# Side-chain replacements in a nanobody modeled against a cupin domain

Target, a cupin type-2 domain-containing protein from Cutaneotrichosporon oleaginosum: MAVTPSAARYITGHDASGKSVFLYEGAIPTFTAGLDAVTQHGLPWSAADPPDLADNTDTQLTTTTQIHTGAGSTARFLVVPPGNTAVMHRTATLDYIIIQKGEIVLELDDGSERVCREGDLVVQRGTNHAWHNRSDKPCQFYAIILTAPLPKINGKQLEASHA

Starting binder, a 124-residue nanobody (VHH): QVQLVESGGGLVQAGDSLRLACAASGIISNLKAMGWFRQAPGKEREYIARIVWSKPNRYYADSVKGRYTISRDNAKNTAYLQMNSLKPEDTANYYCAAYVLHKNEENNDISFYWGQGTQVTVSS

Co-folded model of the target and the binder:
């Protein structure tokens, strides 16, 4: 059964006189990326930290590159098809994640798992984790990802890892 | 149109091995992956394994790691599931799945397709 992702972006900004306007809008294009070859990604916006709200440049990406290359934030849209299992990893980010459709399992490195369902909010605070879609339905979600340094806990500097 | 035909199911004893095959046909020039799911009586269909069609990457659910191996033959557009050390708990209807990228003027999307299923019954 085919599932077509359906999400649009509305990006506001300012015209030359300072009036609030819509700058860019429409469907968020998606592309496949990564080793699993089936997860679809949309990258509708990113911003520096601090953001320059006078800069109207469209920052949407239509192919995969490094999502975070410095301080800042990225809005991502993901469609994870049935039967997806990711490798445990950590990123130097604070992630706000809202499950829009379907469900997905979040596993942490203490072995615990939680099923995250439509409407749930997940806040990932630089934690080592893996995502699994063990269901027979796709999962769709937004992730708002902020670059952040990983903490030193009990004298140990936590490290980003590659999946 | 994509068609998936599973074969190789049957009745076996605990401890036996069995090999399932799934042949894909139709509009499959952009086949990205194939996988296997199963559904035991009274349970939801669950993911077992997936193999990427152009790379060596293979993925397994924890419940079958170490006992099942997924493989492919690209020339025959066929995925295989080798199941070893079978247990009565592995009794289920086994479904093949295919993940096909369809491109058109408006979008790129991944469609997934199901086979009819093949029954595996493991007796003690």
């Amino acid at each position: 059964m085919a599932v077509t992702p359906s999400a649009a972006r509305y990006i506001t900004g300012h015209d030359a006189s300072g009036k609030s306007v819509f700058l860019y809008e429409g469907a968020i294009p998606t592309f496949t990326a990564g080793l699993d070859a089936v997860t679809q990604h949309g990258l509708p916006w990113s911003a520096a930290d601090p953001p320059d709200l006078a800069d109207n440049t469209d920052t949407q990406l239509t192919t995969t590159t490094q999502i975070h290359t410095g301080a800042g934030s990225t809005a991502r849209f993901l469609v994870v098809p049935p039967g997806n299992t990711a490798v445990m990893h950590r990123t130097a980010t604070l992630d706000y994640i809202i499950i829009q459709k379907g469900e997905i399992v979040l596993e942490l490195d203490d072995g615990s798992e939680r099923v995250c369902r439509e409407g749930d909010l997940v806040v990932q605070r630089g934690t080592n984790h893996a995502w699994h879609n063990r269901s027979d339905k796709p999962c769709q979600f937004y992730a708002i990802i902020l670059t952040a340094p990983l903490p030193k806990i009990n004298g140990k500097q936590l490290e980003a890892s590659h999946a | 149109q994509v068609q998936l035909v599973e074969s190789g199911g049957g009745l076996v004893q605990a401890g036996d091995s069995l090999r399932l095959a799934c042949a894909a046909s139709g509009i499959i020039s952009n086949l990205k992956a194939m996988g296997w799911f199963r559904q035991a009586p009274g349970k939801e269909r669950e993911y077992i394994a997936r193999i990427v069609w152009s790379k060596p990457n293979r993925y397994y659910a924890d419940s079958v790691k170490g006992r099942y191996t997924i493989s492919r033959d690209n020339a025959k557009n066929t995925a295989y599931l080798q199941m070893n050390s079978l247990k009565p708990e592995d009794t289920a209807n086994y479904y093949c799945a295919a993940y096909v990228l369809h491109k058109n003027e408006e979008n790129n999307d991944i469609s997934f397709y199901w086979g009819q299923g093949t029954q595996v019954t493991v007796s003690s």

The site was formed mostly by target loops, including the N-terminus, the stretch from Thr30 to Val38, the Pro81–Gly83 turn, and Arg134 and Asp136. The binder's CDR3 lay across the N-terminus, Val38, Gln40 and the prolines. Its CDR2 met Leu35 and Asp36, while its framework covered Pro82, Gly83, Arg134 and Asp136.

All structures and binding effects described here were computed, and none was measured experimentally. Residues are numbered sequentially along each chain, without an antibody numbering scheme. Each candidate carried replacements in the binder and was compared with the parent sequence, meaning the best design up to that point.

## 1. N104G and F112V

With N104G and F112V in CDR3, predicted affinity increased relative to the starting binder. Position 104 had no steady target contact as either asparagine or glycine. Val112 packed against target Pro82, as Phe112 had, but lacked its main-chain hydrogen bond to target Met1. A smaller side chain may have fitted better beside the proline, or glycine may have relaxed the loop; the two effects were not separated. This candidate became the parent sequence.

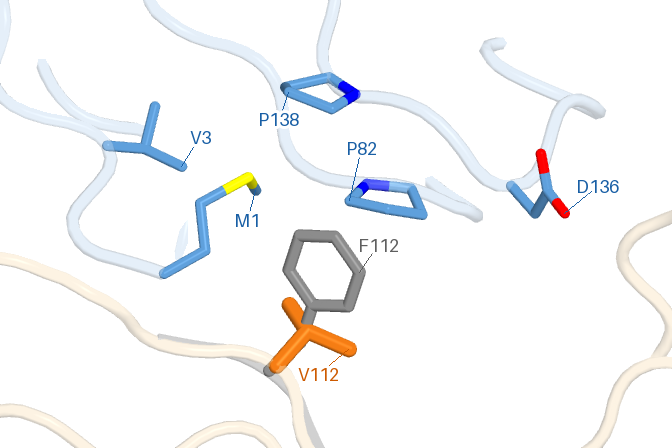
F112V near target Met1, Val3 and Pro82, with the old side chain gray, the new one orange and target residues blue. Dashes in these pictures mark polar contacts in a single prediction; the text goes by what most predictions agree on, which may be fewer bonds.

## 2. R50I

When the binder took on R50I in CDR2, its predicted engagement with the target was severely impaired. Arg50 had formed a salt bridge with target Asp36 and hydrogen bonds to target Asn84 and the Gly83 backbone. Isoleucine's short, nonpolar side chain can supply none of these, which probably explains why no reliable binding arrangement emerged. Arg50 was retained.

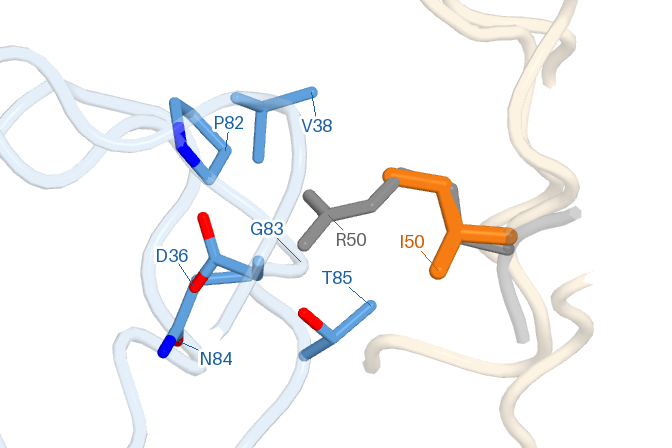
R50I with target Asp36, Gly83 and Asn84.

## 3. Y59S and Y99L

When Y59S and Y99L were modeled together, the complex was greatly destabilized. In CDR2, Tyr59 had rested on target Asp36 and hydrogen-bonded to the target Leu35 backbone. In CDR3, Tyr99 had packed against target Val38 and Pro81 and hydrogen-bonded to the target Pro82 backbone. The candidate could not be placed with confidence, and this pair alone did not show which loss mattered. It was discarded.

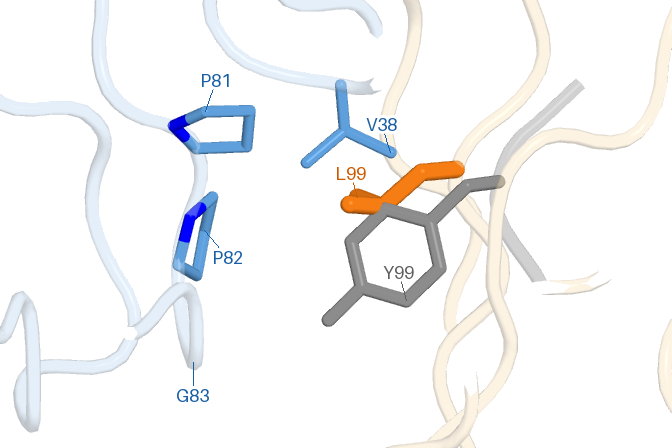
Y99L with target Val38, Pro81 and Pro82.

## 4. Y59G

In the model, Y59G appeared to leave the binder better at binding the target. Gly59 gave up the tyrosine's contacts with target Leu35 and Asp36 and merely grazed target Thr85, so new contacts did not explain the gain. Removing the ring may have eased crowding or let CDR2 settle differently. The result also pointed toward Y99L as the likelier liability in candidate 3. Y59G joined the parent sequence.

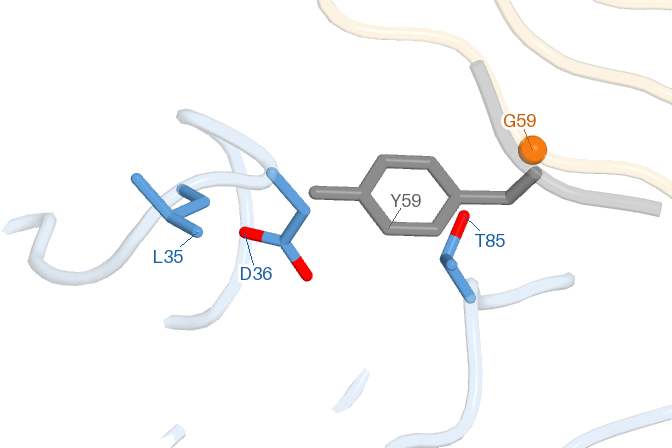
Y59G with target Leu35, Asp36 and Thr85.

## 5. V112I

For the V112I candidate, predicted affinity fell relative to the parent sequence. Ile112 kept the packing on target Pro82, reached target Val3 and restored the main-chain hydrogen bond to target Met1. However, binder Trp114 lost its contact with Pro82, and binder Asp62 came near the similarly charged target Glu113. The extra carbon may have shifted the binder at a cost exceeding the local gains. Val112 stayed.

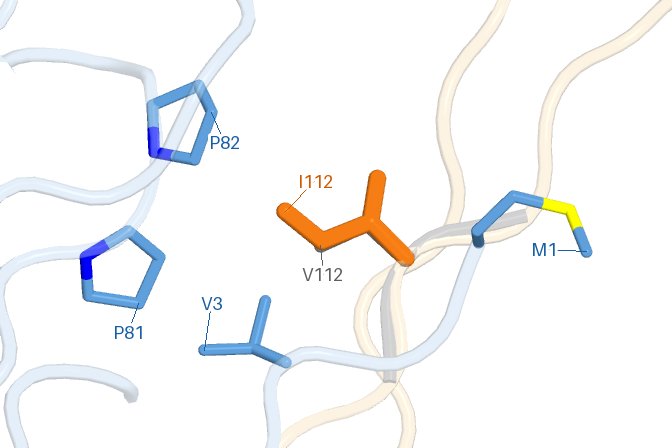
V112I with target Met1, Val3 and Pro82.

## 6. R50T and E106K

With R50T and E106K, computed affinity decreased sharply. Thr50 still hydrogen-bonded to the target Gly83 backbone but lost the bond to target Pro82 and the salt bridge with target Asp36. In CDR3, Glu106 had packed on target Ala27, whereas Lys106 only brushed target Pro29. Binder Tyr47 also lost contacts with target Asn84 and Arg134, and binder Val52 with Asp36. Given candidate 2, removal of the arginine was the likelier cause, although the charge reversal may have contributed. Neither replacement was kept.

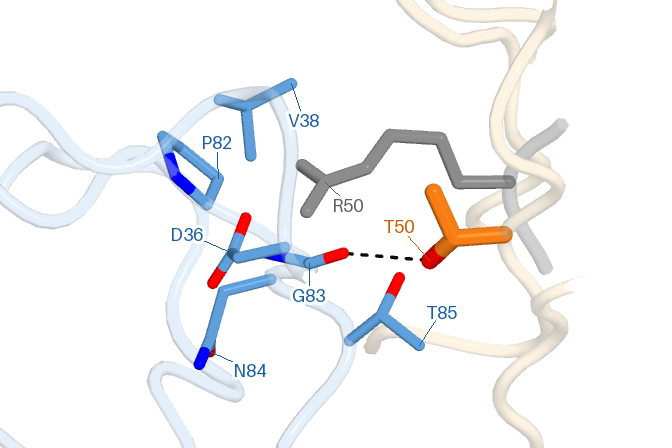
R50T with target Asp36, Pro82 and Gly83.

## 7. I110H and S111M

Introducing I110H and S111M into CDR3 was predicted to impair engagement. Ile110 had packed against target Thr32, Val38 and Gln40. His110 hydrogen-bonded to Gln40 and, through the main chain, to target Val3, but left Thr32 and Val38. Met111 packed on target Met1 and Ala2, which serine had scarcely reached. Meanwhile, binder Asn108 lost its backbone hydrogen bonds to target Thr30 and Gln40, and binder Asp62 again approached target Glu113. The new contacts apparently failed to repay these costs, and the pair was dropped.

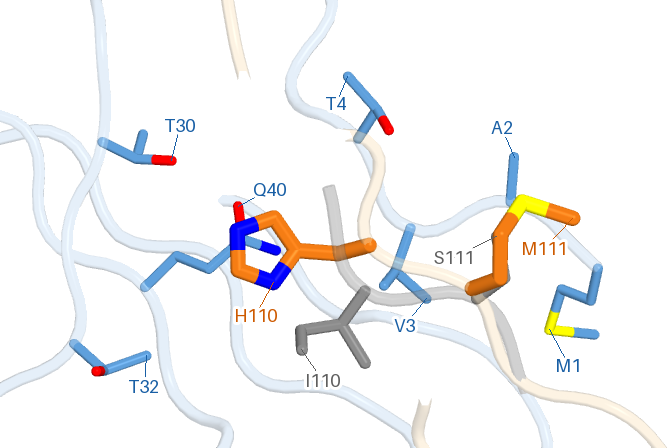
I110H and S111M with target Met1, Ala2, Val3, Thr32 and Gln40.

## 8. G59N and S111L

Modeling G59N with S111L destabilized the complex. Asn59 packed against and hydrogen-bonded to target Asn84, and Leu111 packed on target Ala2, both at positions that had made only glancing contact. Elsewhere, binder Arg50 traded its hydrogen bond to the target Gly83 backbone for one to the Asn84 backbone. Binder Asn108 lost its bond to target Gln40, and binder Val112 left target Pro82. Added bulk at either position may have displaced more useful interactions. The parent sequence was unchanged.

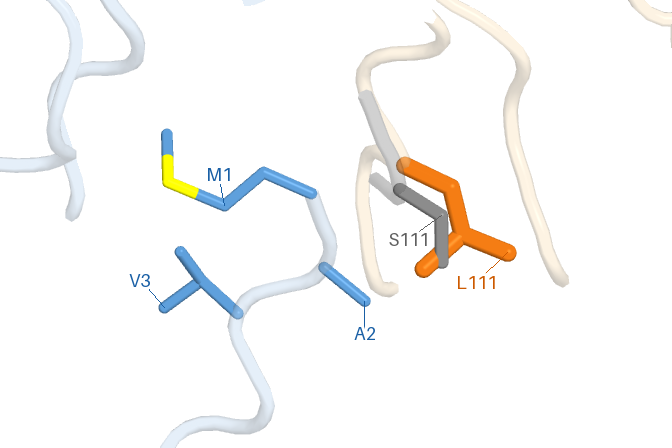
S111L with target Met1, Ala2 and Val3.

## 9. V52T and N107D

V52T with N107D appeared to leave the modeled binder no better or worse at binding. In CDR2, Val52 had packed on target Asp36 and Ala37, and the similarly shaped threonine kept the Ala37 contact. In CDR3, Asn107 had skimmed target Ile28, Pro29 and Thr30, while Asp107 made no lasting contact. These conservative replacements probably disturbed little of importance, but they were not carried forward.

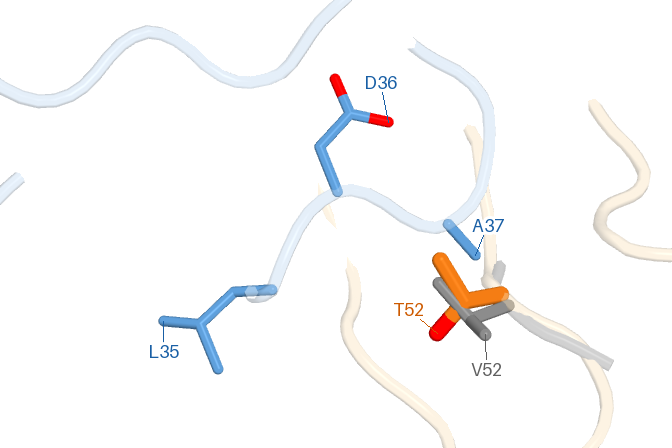
V52T with target Leu35, Asp36 and Ala37.

## 10. R58T

For the R58T candidate, predicted affinity stayed about level. Arginine and threonine at this CDR2 position each made only marginal contact with target Thr85. Unlike Arg50, this arginine had no salt bridge to the target, which may be why its length and charge were dispensable. The parent sequence kept Arg58.

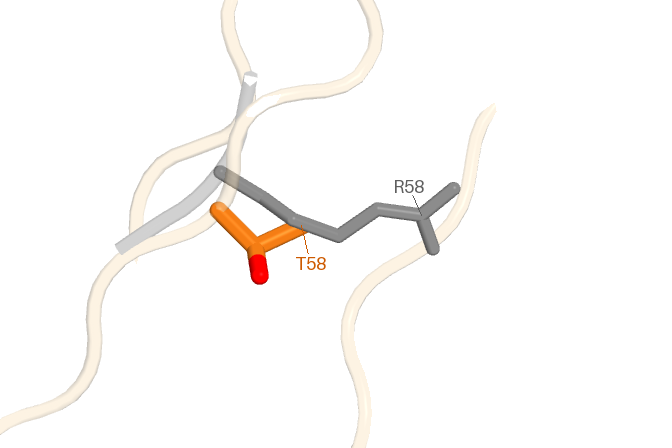
R58T, with no target residue close enough to be drawn.

## 11. R58T and G59Y

With R58T and G59Y combined, predicted affinity decreased. Thr58 had no steady contact, and the restored Tyr59 only grazed target Leu35, Asp36 and Thr85. Binder Tyr99 gained packing on target Pro82, but binder Tyr47 lost target Asn84, and binder Asp62 moved close to target Glu113. Because R58T alone had been neutral, the tyrosine was the probable cause, in agreement with candidate 4. Gly59 was retained.

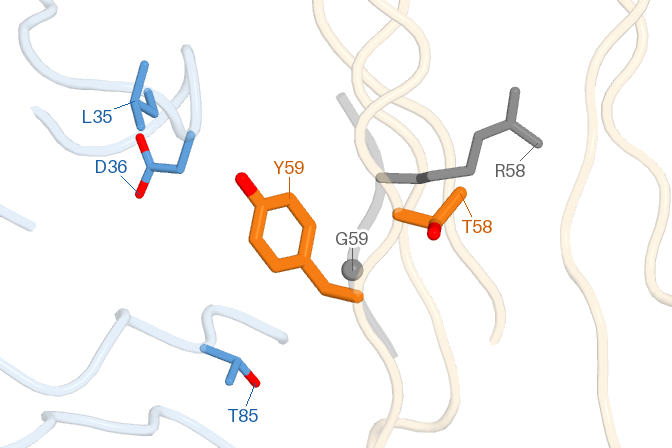
R58T and G59Y with target Leu35, Asp36 and Thr85.

## 12. Y99V and I110L

When the binder took on Y99V and I110L, its expected engagement was heavily impaired, and no dependable pose was found. Tyr99 and Ile110 had both packed on target Val38. Valine lacks the ring and hydroxyl that had engaged target Pro81 and Pro82, while leucine branches differently from isoleucine and may have fitted poorly beside target Thr32 and Gln40. Their separate costs were unresolved, and both were discarded.

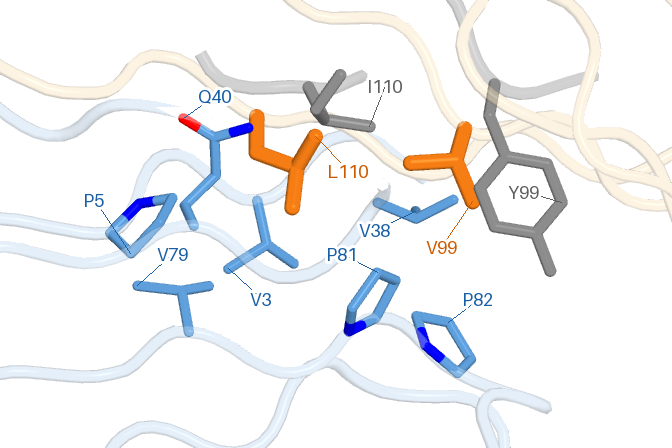
Y99V and I110L with target Val38, Gln40, Pro81 and Pro82.

## 13. Y99T and S111E

When Y99T and S111E were modeled, the complex was strongly destabilized and its geometry became uncertain. Threonine has a hydroxyl but is probably too short to reach the target Pro82 backbone as Tyr99 had. Glutamate added a charge where Ser111 had lightly touched target Met1, Ala2 and Val3. The tyrosine was a plausible main loss, though it was not isolated here. The parent sequence stood.

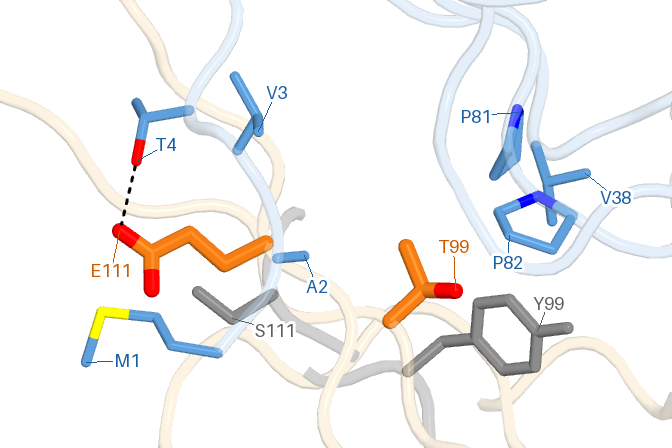
Y99T and S111E with target Met1, Ala2, Val3, Val38, Pro81 and Pro82.

## 14. Y99F

In the model, Y99F appeared to leave the binder worse at binding. Phe99 packed on target Val38, Pro81 and Pro82 but could not hydrogen-bond to the Pro82 backbone, and binder Trp114 lost its packing on that proline. Since only the hydroxyl had been removed, that group probably contributed in its own right. The loss was smaller than in the candidates lacking a ring here, suggesting that aromatic packing also mattered. Tyr99 was kept.

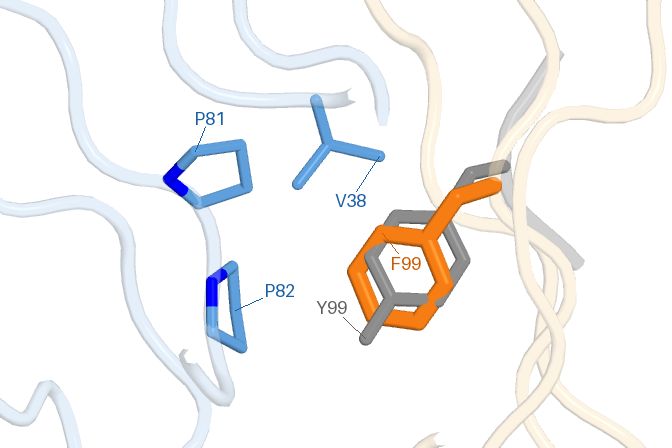
Y99F with target Val38, Pro81 and Pro82.

## 15. I110R

For the I110R candidate, predicted affinity fell steeply, and the binder had no well-defined placement. Ile110 had sat against target Thr32, Val38 and Gln40, an uncharged patch suited to a compact hydrophobic group. Arginine was probably too long for it, and none of those residues could balance a positive charge. The replacement was rejected.

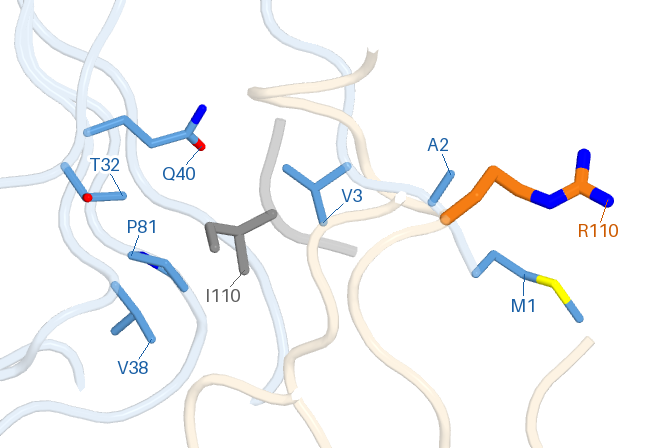
I110R laid onto the parent sequence's pose, with target Thr32, Val38 and Gln40.

## 16. V52K and N107W

With V52K and N107W, computed affinity decreased greatly, leaving no trustworthy model of the complex. Lysine replaced the small valine that had packed on target Asp36 and Ala37, and the nearby acid did not rescue the candidate. Tryptophan put a large ring where asparagine had skimmed target Ile28 to Thr30. Both positions had tolerated similarly sized residues in candidate 9, so excess bulk at one or both was a reasonable explanation. Neither replacement was adopted.

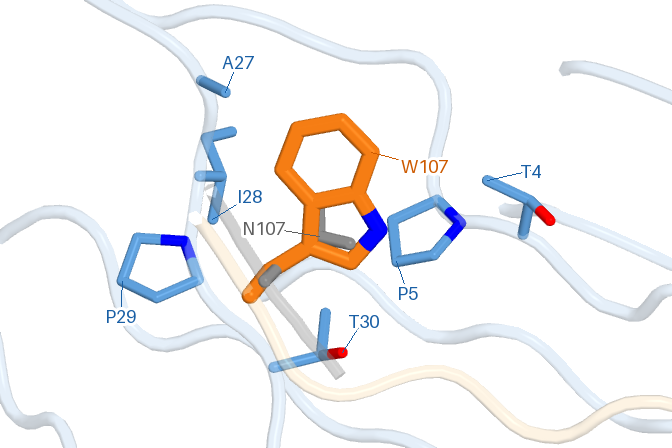
N107W with target Ile28, Pro29 and Thr30.

## 17. N108T

Introducing N108T into CDR3 was predicted to preserve engagement at about the same level. Asn108 had hydrogen-bonded through its backbone to target Thr30 and Gln40. Thr108 kept the backbone bond to Thr30 and used its side chain to bond to Gln40 and the Thr30 backbone. Holding the same partners by a different route apparently brought no net benefit, so Asn108 remained.

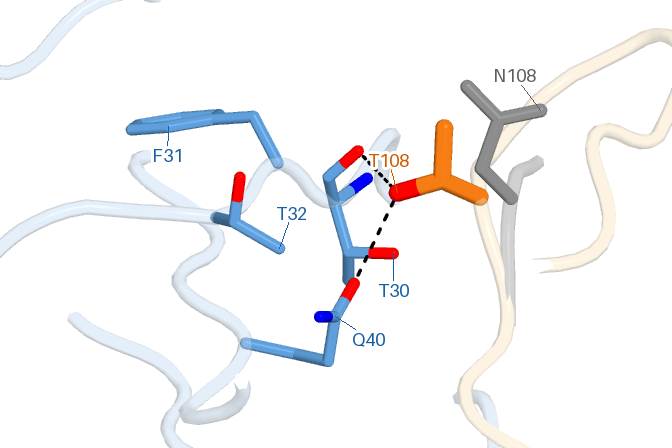
N108T with target Thr30 and Gln40.

## 18. Y99M

When Y99M was modeled, the complex was severely destabilized, with no convincing binding arrangement. Methionine is hydrophobic, but its flexible chain offers neither a flat face for target Val38 and Pro81 nor a hydroxyl for the target Pro82 backbone. Together with the smaller loss from Y99F, this single replacement suggested that hydrophobicity alone was insufficient. It was not retained.

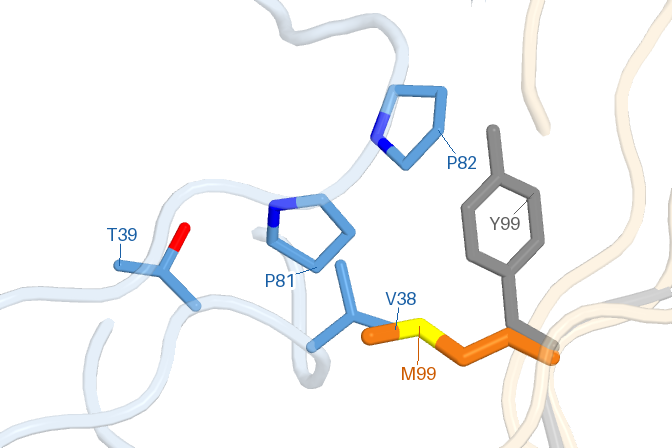
Y99M laid onto the parent sequence's pose, with target Val38, Pro81 and Pro82.

## The resulting design and the preferences of the site

The best design was candidate 4, carrying Y59G, N104G and F112V. It was predicted to bind far better than the starting nanobody, although its modeled interface was only moderately certain.

Best binder sequence: QVQLVESGGGLVQAGDSLRLACAASGIISNLKAMGWFRQAPGKEREYIARIVWSKPNRGYADSVKGRYTISRDNAKNTAYLQMNSLKPEDTANYYCAAYVLHKGEENNDISVYWGQGTQVTVSS

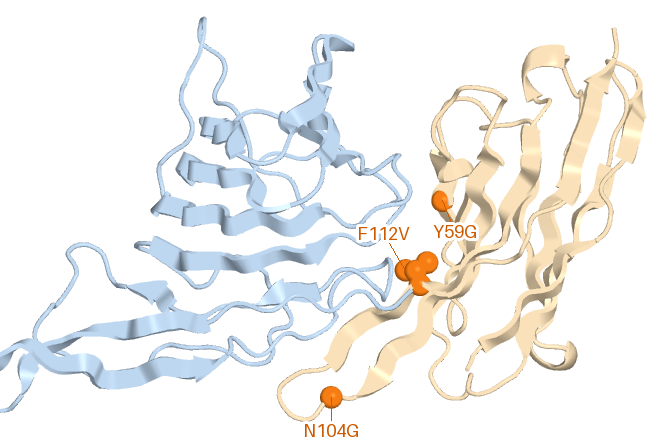
The whole final complex, with the target pale blue, the binder pale orange and side chains that differ from the start shown as orange spheres.

The predictions favored three main anchors on the binder. Position 50 called for arginine, long and positive enough to pair with target Asp36 while bonding to the target Pro82–Gly83 backbone. Position 99 called for tyrosine, with its ring on target Val38 and Pro81 and its hydroxyl toward Pro82. Position 110 did best with a compact hydrophobic isoleucine against target Thr32, Val38 and Gln40.

Around these anchors, the models favored small binder residues: glycine at 59, valine at 112, serine at 111, valine or threonine at 52, and asparagine or threonine at 108, beside target Thr30 and Gln40. Binder framework residues Phe37, Tyr47 and Trp114 supplied aromatic packing, and Arg45 formed a salt bridge with target Asp136, though none of these was varied.

The predictions argued against removing the charge at binder position 50, losing the ring or hydroxyl at 99, and placing arginine at 110. They also discouraged enlarging peripheral side chains simply to add contacts, since such gains repeatedly came with losses elsewhere, and several candidates with weaker predicted binding brought binder Asp62 close to target Glu113.